# Side-chain changes in a minibinder against D-ribulose-phosphate-3 epimerase

The target was D-ribulose-phosphate-3 epimerase from Pasteurellaceae.

Target sequence: MNNDLLIQELKQQNLSVGILASPWLEFNQVLNILKTHKLNILHFDVADGNFSPLFTVGSIAIKQFSQDYFKDIHLMVNNQQGVVEDCIRNGANLITLQLENRIYLRETLQWIRTQYNTYKSNEYSVLAGLSLFPETELSLLGEYIDDVDVIQLLTLNPISGKKFDVKIISNRIQELWSIFGDELDNKIISVDGAMTLEMANYLSENCRVNWFVSGSALFKADLSYNLQSWEKVKNNFH

Starting binder sequence: SDALRQAYFERFVEATQALREEGAEDEDSPFYRIKNGLGPLSPEDRQEIIDAYREAEPQILAEAREEVAQ

Here is the predicted structure of the unmutated complex.
């Protein structure tokens, strides 16, 4: 299938949901609530302690969710090549690598885009992305810009835990557009890391951004209430 | 190793920021264009930046290795 239409559809869904932050024994209830809000992008962090202090369940979690969901994978691992293969085998639709893990990075990004998985009864090439720590220079993307569909800007450094003010993140998004211009029109610009409604409101009102990733903040207290509040953020994208 | 990767990353960030600050003093450099929002950068401008970062990597790695060995 043509990925241009897929990317356009994905840009209309402005929230990627960190599903593994939800209560695992209640996945069916959580998924039903997401469905009523027309949310079907599920975000998975796969980490081995090398680019984040967290250890996660790994790629096997991906296959637990049906092909009706778009599986958005963020890899924070030392062995990117081996883990990429496992993620694709388990049904990943998007794999975002860390730019800071540069060994074989271009080749791995290119290989991802030669692979195919199903989403909503159609087969698509797997999308490739790059994630950057807040301190990483955006101009480094120039080496890889033709090999990625998604650019993810983190709001914090997962290793140090250092968080960055929303105005700094806003300036990074503006700089990204200044460097690459129209080449970004066919890409998804994603922001991830301790995402609050206040931050998302500010960025969606002031920046050319497509996605927010939210996990634990979304599942605190009442999911339905939080998703109603997120619908207001979604309206800023028009 | 994890310690070497962390030391390399921190030094890489410092070195790339320094190159950007130094390069931005020259109105003809792509670093000046980034700082002043005078984009988008041409492929040639991007390659100049990439080359500058690649040229710095061996020294960054050597310094990171020395730090971890202490």
């Amino acid at each position: 299938m043509n990925n241009d239409l897929l990317i356009q559809e994905l840009k209309q869904q402005n929230l990627s949901v960190g599903i593994l932050a939800s209560p695992w024994l209640e996945f069916n209830q959580v998924l039903n609530i997401l469905k009523t809000h027309k949310l079907n992008i599920l975000h998975f962090d796969v980490a081995d302690g090398n680019f984040s202090p967290l250890f996660t369940v790994g790629s096997i979690a991906i296959k637990q969710f049906s092909q009706d969901y778009f599986k958005d994978i963020h890899l924070m691992v030392n062995n990117q090549q081996g883990v990429v293969e496992d993620c694709i085998r388990n049904g990943a639709n998007l794999i975002t690598l860390q730019l800071e893990n540069r060994i074989y990075l271009r080749e791995t990004l290119q290989w991802i885009r030669t692979q195919y998985n199903t989403y909503k009864s159609n087969e698509y090439s797997v999308l490739a992305g790059l994630s950057l720590f807040p301190e990483t220079e955006l101009s480094l993307l120039g080496e890889y810009i033709d090999d990625v569909d998604v650019i993810q800007l983190l709001t914090l450094n997962p290793i140090s835990g250092k968080k960055f003010d929303v105005k700094i993140i806003s300036n990074r998004i503006q700089e990204l557009w200044s460097i690459f211009g129209d080449e970004l029109d066919n890409k998804i610009i994603s922001v991830d890391g301790a995402m609050t409604l206040e931050m998302a409101n500010y960025l969606s009102e002031n920046c050319r951004v497509n996605w927010f990733v939210s996990g634990s903040a979304l599942f605190k207290a009442d999911l339905s209430y939080n998703l109603q509040s997120w619908e207001k953020v979604k309206n800023n994208f028009h | 190793s994890d310690a070497l990767r962390q030391a390399y990353f921190e030094r890489f960030v410092e070195a790339t920021q320094a190159l950007r600050e130094e390069g931005a003093e020259d109105e003809d450099s792509p670093f000046y264009r980034i700082k002043n929002g005078l984009g988008p950068l041409s492929p040639e401008d991007r390659q100049e930046i990439i080359d500058a970062y690649r040229e710095a990597e061996p020294q960054i790695l050597a310094e990171a290795r020395e730090e971890v060995a202490q």

All structures and binding effects were computed rather than measured, and may be mistaken.

## 1. Arg5 to Lys

The Arg5 to Lys variant was predicted to bind about as well as its parent, the starting design. In binder helix 1, Arg5 hydrogen-bonded to target Asn50 and Asn78 and lay against Phe51. Lysine, also long and positive, lost the Phe51 contact but kept both bonds, which may have sufficed. The change was not adopted.

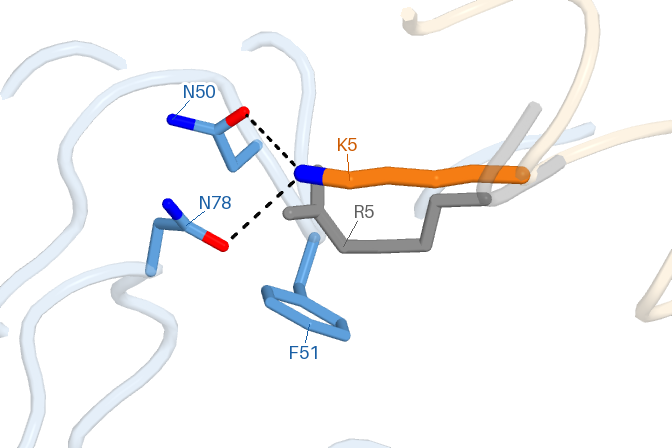
Arg5 to Lys beside target Asn50, Phe51 and Asn78, with the old side chain gray, the new one orange and target residues blue. Dashes in these pictures mark polar contacts in a single prediction; the discussion ignores those that don't recur across predictions.

## 2. Arg20 to Glu

Against the target, the Arg20 to Glu form performed far worse than the parent in the model. Arg20, in helix 1, had formed salt bridges with target Glu137 and Glu175. The variant could not be placed reliably, plausibly because its new carboxylate repelled those two acids. It was discarded.

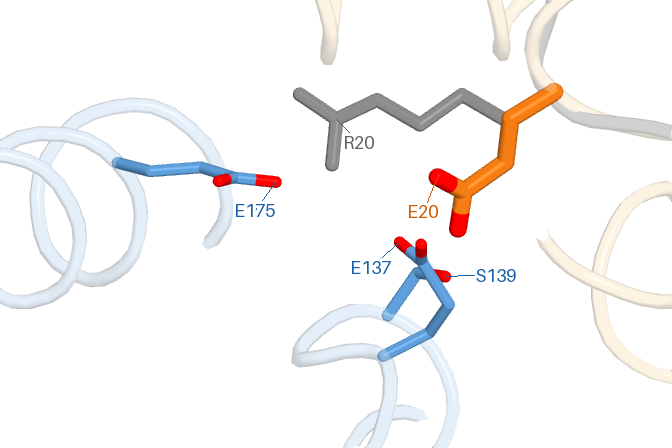
Arg20 to Glu, overlaid on the parent's pose, with target Glu137, Ser139 and Glu175.

## 3. Arg5 to Val, Gln17 to Ala, Ile49 to Asn

When Arg5 to Val, Gln17 to Ala and Ile49 to Asn were applied, predicted binding weakened sharply, and the parent stood. Valine could not reproduce Arg5's side-chain hydrogen bonds. Gln17, in helix 1, had only grazed target Glu135 and Glu137, while Ile49, in helix 3, had rested on target Ser139. No dependable complex emerged, and no single change could be blamed.

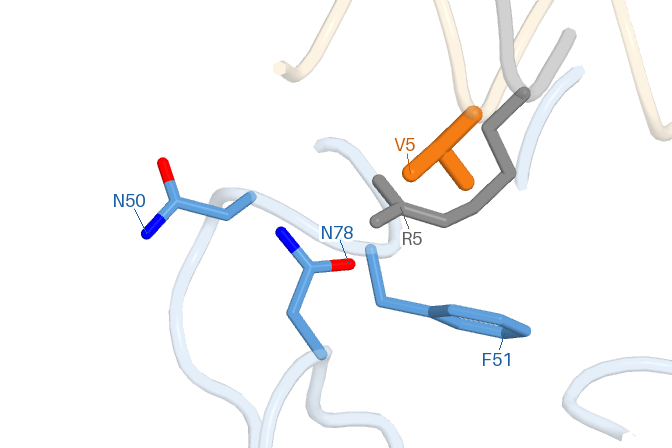
Arg5 to Val with target Asn50, Phe51 and Asn78.

## 4. Phe9 to Tyr, Arg20 to Val, Arg54 to Gln

Our model suggested that Phe9 to Tyr, Arg20 to Val and Arg54 to Gln together greatly hindered recognition. Phe9, in helix 1, had packed against target Glu100 and Phe133. Arg54, in helix 3, had paired with target Glu143, though close to the like-charged Arg102. Removing two positive charges from an acidic interface may have hurt, but the variant's position was uncertain. None of the changes was kept.

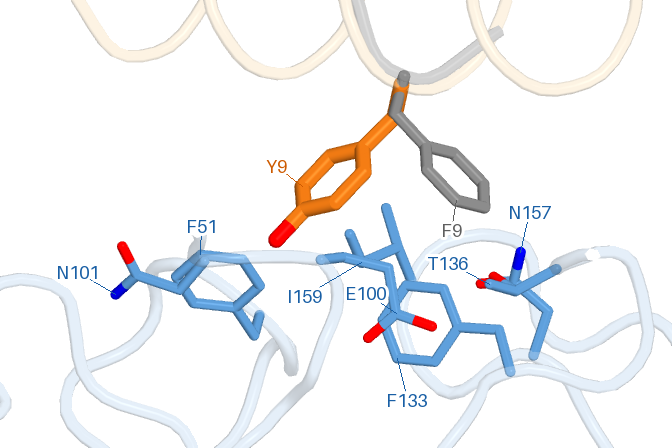
Phe9 to Tyr, overlaid on the parent's pose, with target residues including Phe51, Glu100 and Phe133.

## 5. Ile34 to Tyr

Ile34 to Tyr was evaluated, and this binder was predicted to bind more strongly than the parent. Ile34, in helix 2, had lain against target Glu175 and Ile179. Tyrosine preserved that packing and added hydrogen bonds to target Glu137, Ser139 and Glu175, suggesting that a hydroxyl-tipped ring suited this polar patch in this parent.

Elsewhere, the backbone of binder Gly37 gained a bond to target Ser178, while some packing by binder Pro40, Ile49 and Ile50 was lost or shifted. This design became the parent.

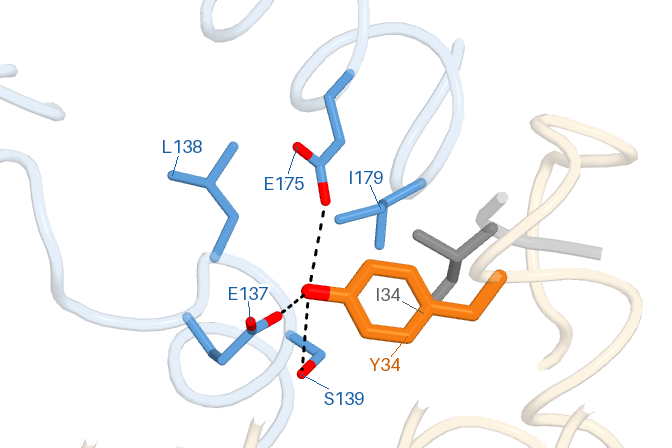
Ile34 to Tyr with target Glu137, Leu138, Ser139, Glu175 and Ile179.

## 6. Arg5 to Gln, Gln17 to Arg

The variant combining Arg5 to Gln and Gln17 to Arg was predicted to bind far worse. The shorter Gln5 merely brushed target Asn50, Phe51 and Asn78, without arginine's hydrogen bonds, and Arg17 scarcely reached target Glu137. Binder Tyr34 also lost its bond to target Ser139. Nothing appeared to offset these losses, and the parent was retained.

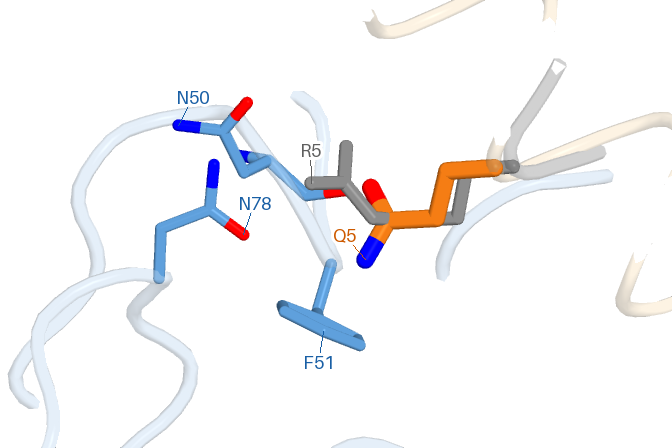
Arg5 to Gln with target Asn50, Phe51 and Asn78.

## 7. Arg46 to Phe, Glu57 to Ile

The form carrying Arg46 to Phe and Glu57 to Ile performed far below the parent in the model. Both helix 3 residues had made salt bridges, Arg46 with target Glu183 and Glu57 with target Arg102. Hydrophobic replacements could supply neither, a possible explanation, although no reliable arrangement was found. Both changes were dropped.

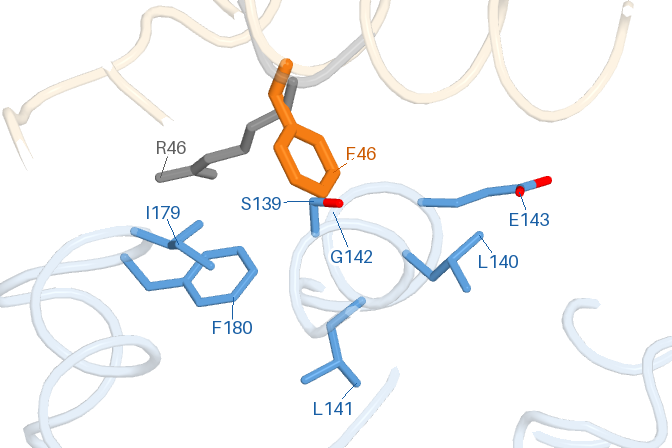
Arg46 to Phe, overlaid on the parent's pose, with target residues including Gly142, Ile179 and Phe180.

## 8. Arg20 to Asn, Glu57 to Asp

With Arg20 to Asn and Glu57 to Asp applied, binding was expected to weaken greatly. Asparagine lacked the charge that had paired with target Glu137 and Glu175. Aspartate kept its charge but, being one carbon shorter, may have fallen short of target Arg102. The complex was too uncertain to check this, and the parent remained.

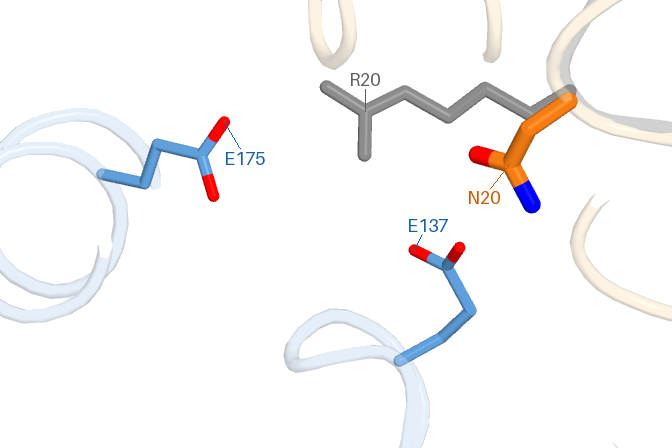
Arg20 to Asn with target Glu137 and Glu175.

## 9. Glu10 to Arg

The model indicated that Glu10 to Arg severely impaired recognition. Glu10, in helix 1, had made no consistent target contact, and the variant had no well-defined placement, so the contacts did not explain the result. Glu10 was retained.

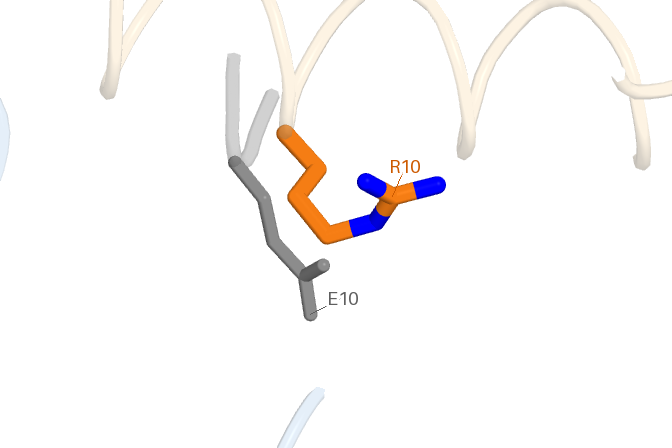
Glu10 to Arg, with no target residue near enough to be drawn.

## 10. Tyr34 to Lys

On evaluation, Tyr34 to Lys gave much weaker predicted binding than the parent. Lysine might have seemed a match for target Glu137 and Glu175, but no trustworthy complex resulted. It perhaps packed against target Ile179 less well than either tyrosine or isoleucine. The change was rejected.

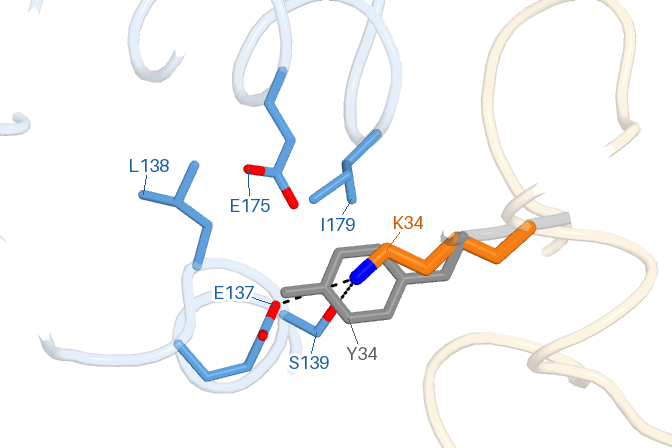
Tyr34 to Lys with target Glu137, Leu138, Ser139, Glu175 and Ile179.

## 11. Tyr34 to Phe, Arg46 to Asp, Tyr53 to Met

The variant with Tyr34 to Phe, Arg46 to Asp and Tyr53 to Met was computed to bind far worse. Phe34 lacked the hydrogen-bonding hydroxyl, and Asp46 reversed the charge that had faced target Glu183. Met53 replaced a helix 3 residue that had bonded to target Ser139 and covered Leu140. The binder could not be positioned with confidence, these effects could not be separated, and the parent stood.

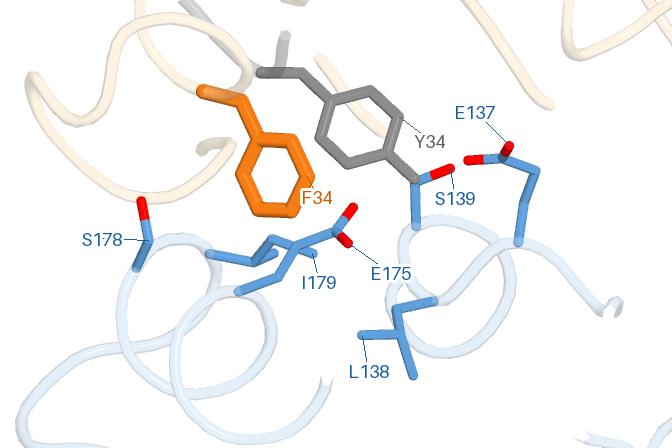
Tyr34 to Phe, overlaid on the parent's pose, with target residues including Glu137, Ser139, Glu175 and Ile179.

## 12. Val13 to Ile, Gln17 to Arg, Arg20 to Ala

The form with Val13 to Ile, Gln17 to Arg and Arg20 to Ala was predicted to perform far better than the parent. All three changes lay along helix 1. Val13 had touched only target Glu135, whereas the larger isoleucine also reached Glu100 and Phe133. Arg17 lay against target Glu135 and Glu137, which glutamine had only skimmed. Ala20 gave up both salt bridges but still touched target Glu137.

That glutamate now paired with binder Lys35, while Tyr34 lost hydrogen bonds to target Ser139 and Glu175. Closer packing along the helix may have outweighed the polar losses, though no change was tested alone. All three entered the new parent.

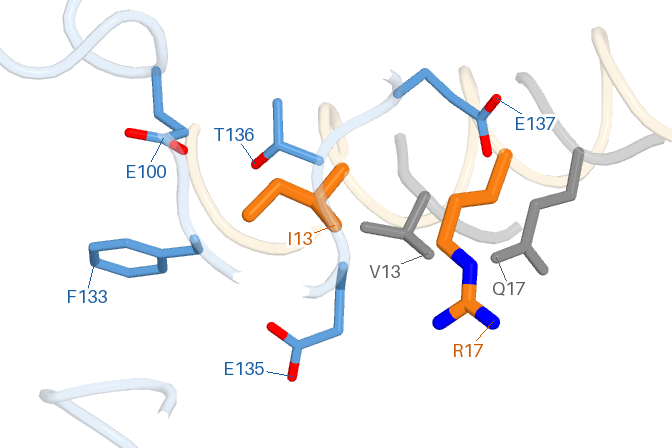
Val13 to Ile and Gln17 to Arg with target Glu100, Phe133, Glu135, Thr136 and Glu137.

## 13. Phe9 to Tyr, Gly37 to Lys, Leu41 to His

When Phe9 to Tyr, Gly37 to Lys and Leu41 to His were introduced, modelled binding weakened. Tyr9 gained a hydrogen bond to target Asn101 but left the hydrophobic Phe133 and Ile159. In the binder's loop, Lys37 lost glycine's backbone bond to target Ser178. His41 kept the backbone bond to target Ile179 but not leucine's packing there. Reduced nonpolar contact was a plausible cause, and the changes were set aside.

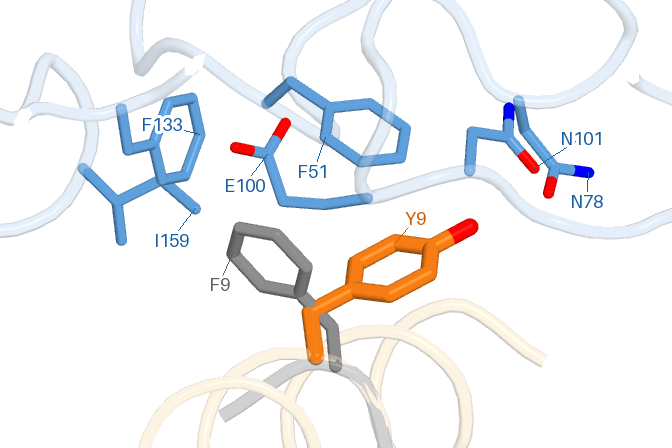
Phe9 to Tyr with target residues including Phe51, Asn101, Phe133 and Ile159.

## 14. Arg5 to Gln, Tyr34 to Ile

Our model suggested that Arg5 to Gln with Tyr34 to Ile enhanced recognition. Gln5 still lay against target Asn78 but hydrogen-bonded to Asn101 instead. The restored Ile34 lost tyrosine's hydrogen bonds and touched only target Ile179. Binder Thr16 gained packing on target Leu140, and binder Pro40 on target Phe180, while the binder's Lys35 salt bridge and Gly37 bond disappeared.

Gln5 had featured in a much poorer prediction in design 6, and Ile34 had trailed tyrosine in design 5, so their value probably depended on the surrounding residues. This design became the parent.

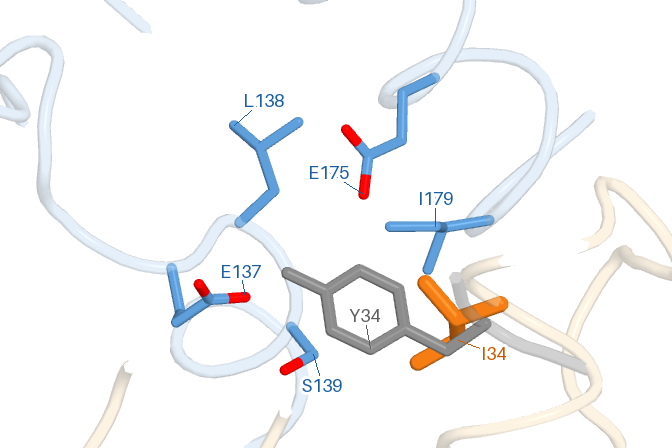
Tyr34 to Ile with target Glu137, Leu138, Ser139, Glu175 and Ile179.

## 15. Phe9 to Ile

Phe9 to Ile was evaluated and predicted to bind about as strongly as the parent. Isoleucine kept contact with target Phe51 and Glu100 but not Phe133 or Ile159, suggesting that the latter two contacts were dispensable here. The parent was retained.

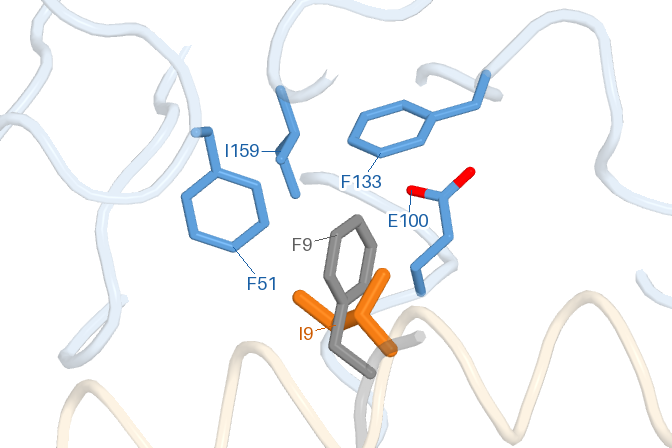
Phe9 to Ile with target Phe51, Glu100, Phe133 and Ile159.

## Final design and target preferences

Design 14 was the best overall, with a confidently modelled interface and far better predicted binding than the start. It carried Arg5 to Gln, Val13 to Ile, Gln17 to Arg and Arg20 to Ala.

Final binder sequence: SDALQQAYFERFIEATRALAEEGAEDEDSPFYRIKNGLGPLSPEDRQEIIDAYREAEPQILAEAREEVAQ

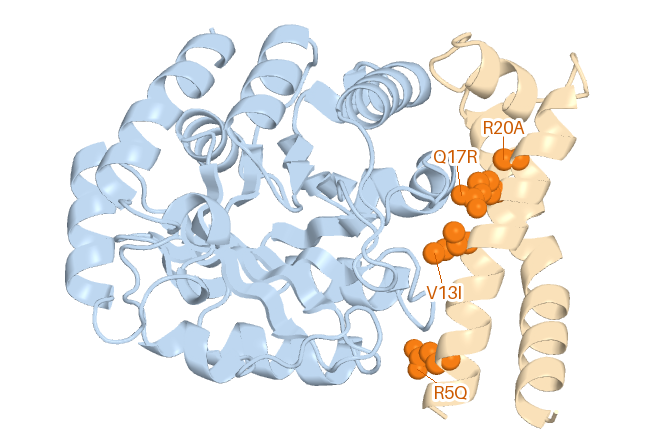
The final complex, with the target pale blue, the binder pale orange and side chains that differ from the start as orange spheres.

The predictions favored close packing along binder helix 1: nonpolar residues at 9, 12 and 13 against target Phe51, Glu100, Glu135 and Leu140, with Ile13 accompanied by a long Arg17 and a small Ala20 over target Glu137. Position 5 suited a hydrogen-bonding side chain. Target Ile179 was best met by binder Leu41 and, depending on context, isoleucine or tyrosine at 34.

In helix 3, the favored designs kept Tyr53 on target Ser139 and Leu140, with Arg46, Arg54 and Glu57 opposite target Glu183, Glu143 and Arg102, respectively, although none of these was changed alone. The predictions argued against glutamate at 20, lysine at 34 and arginine at 10, and against combinations that disturbed the helix 3 charge pairs or the loop contacts.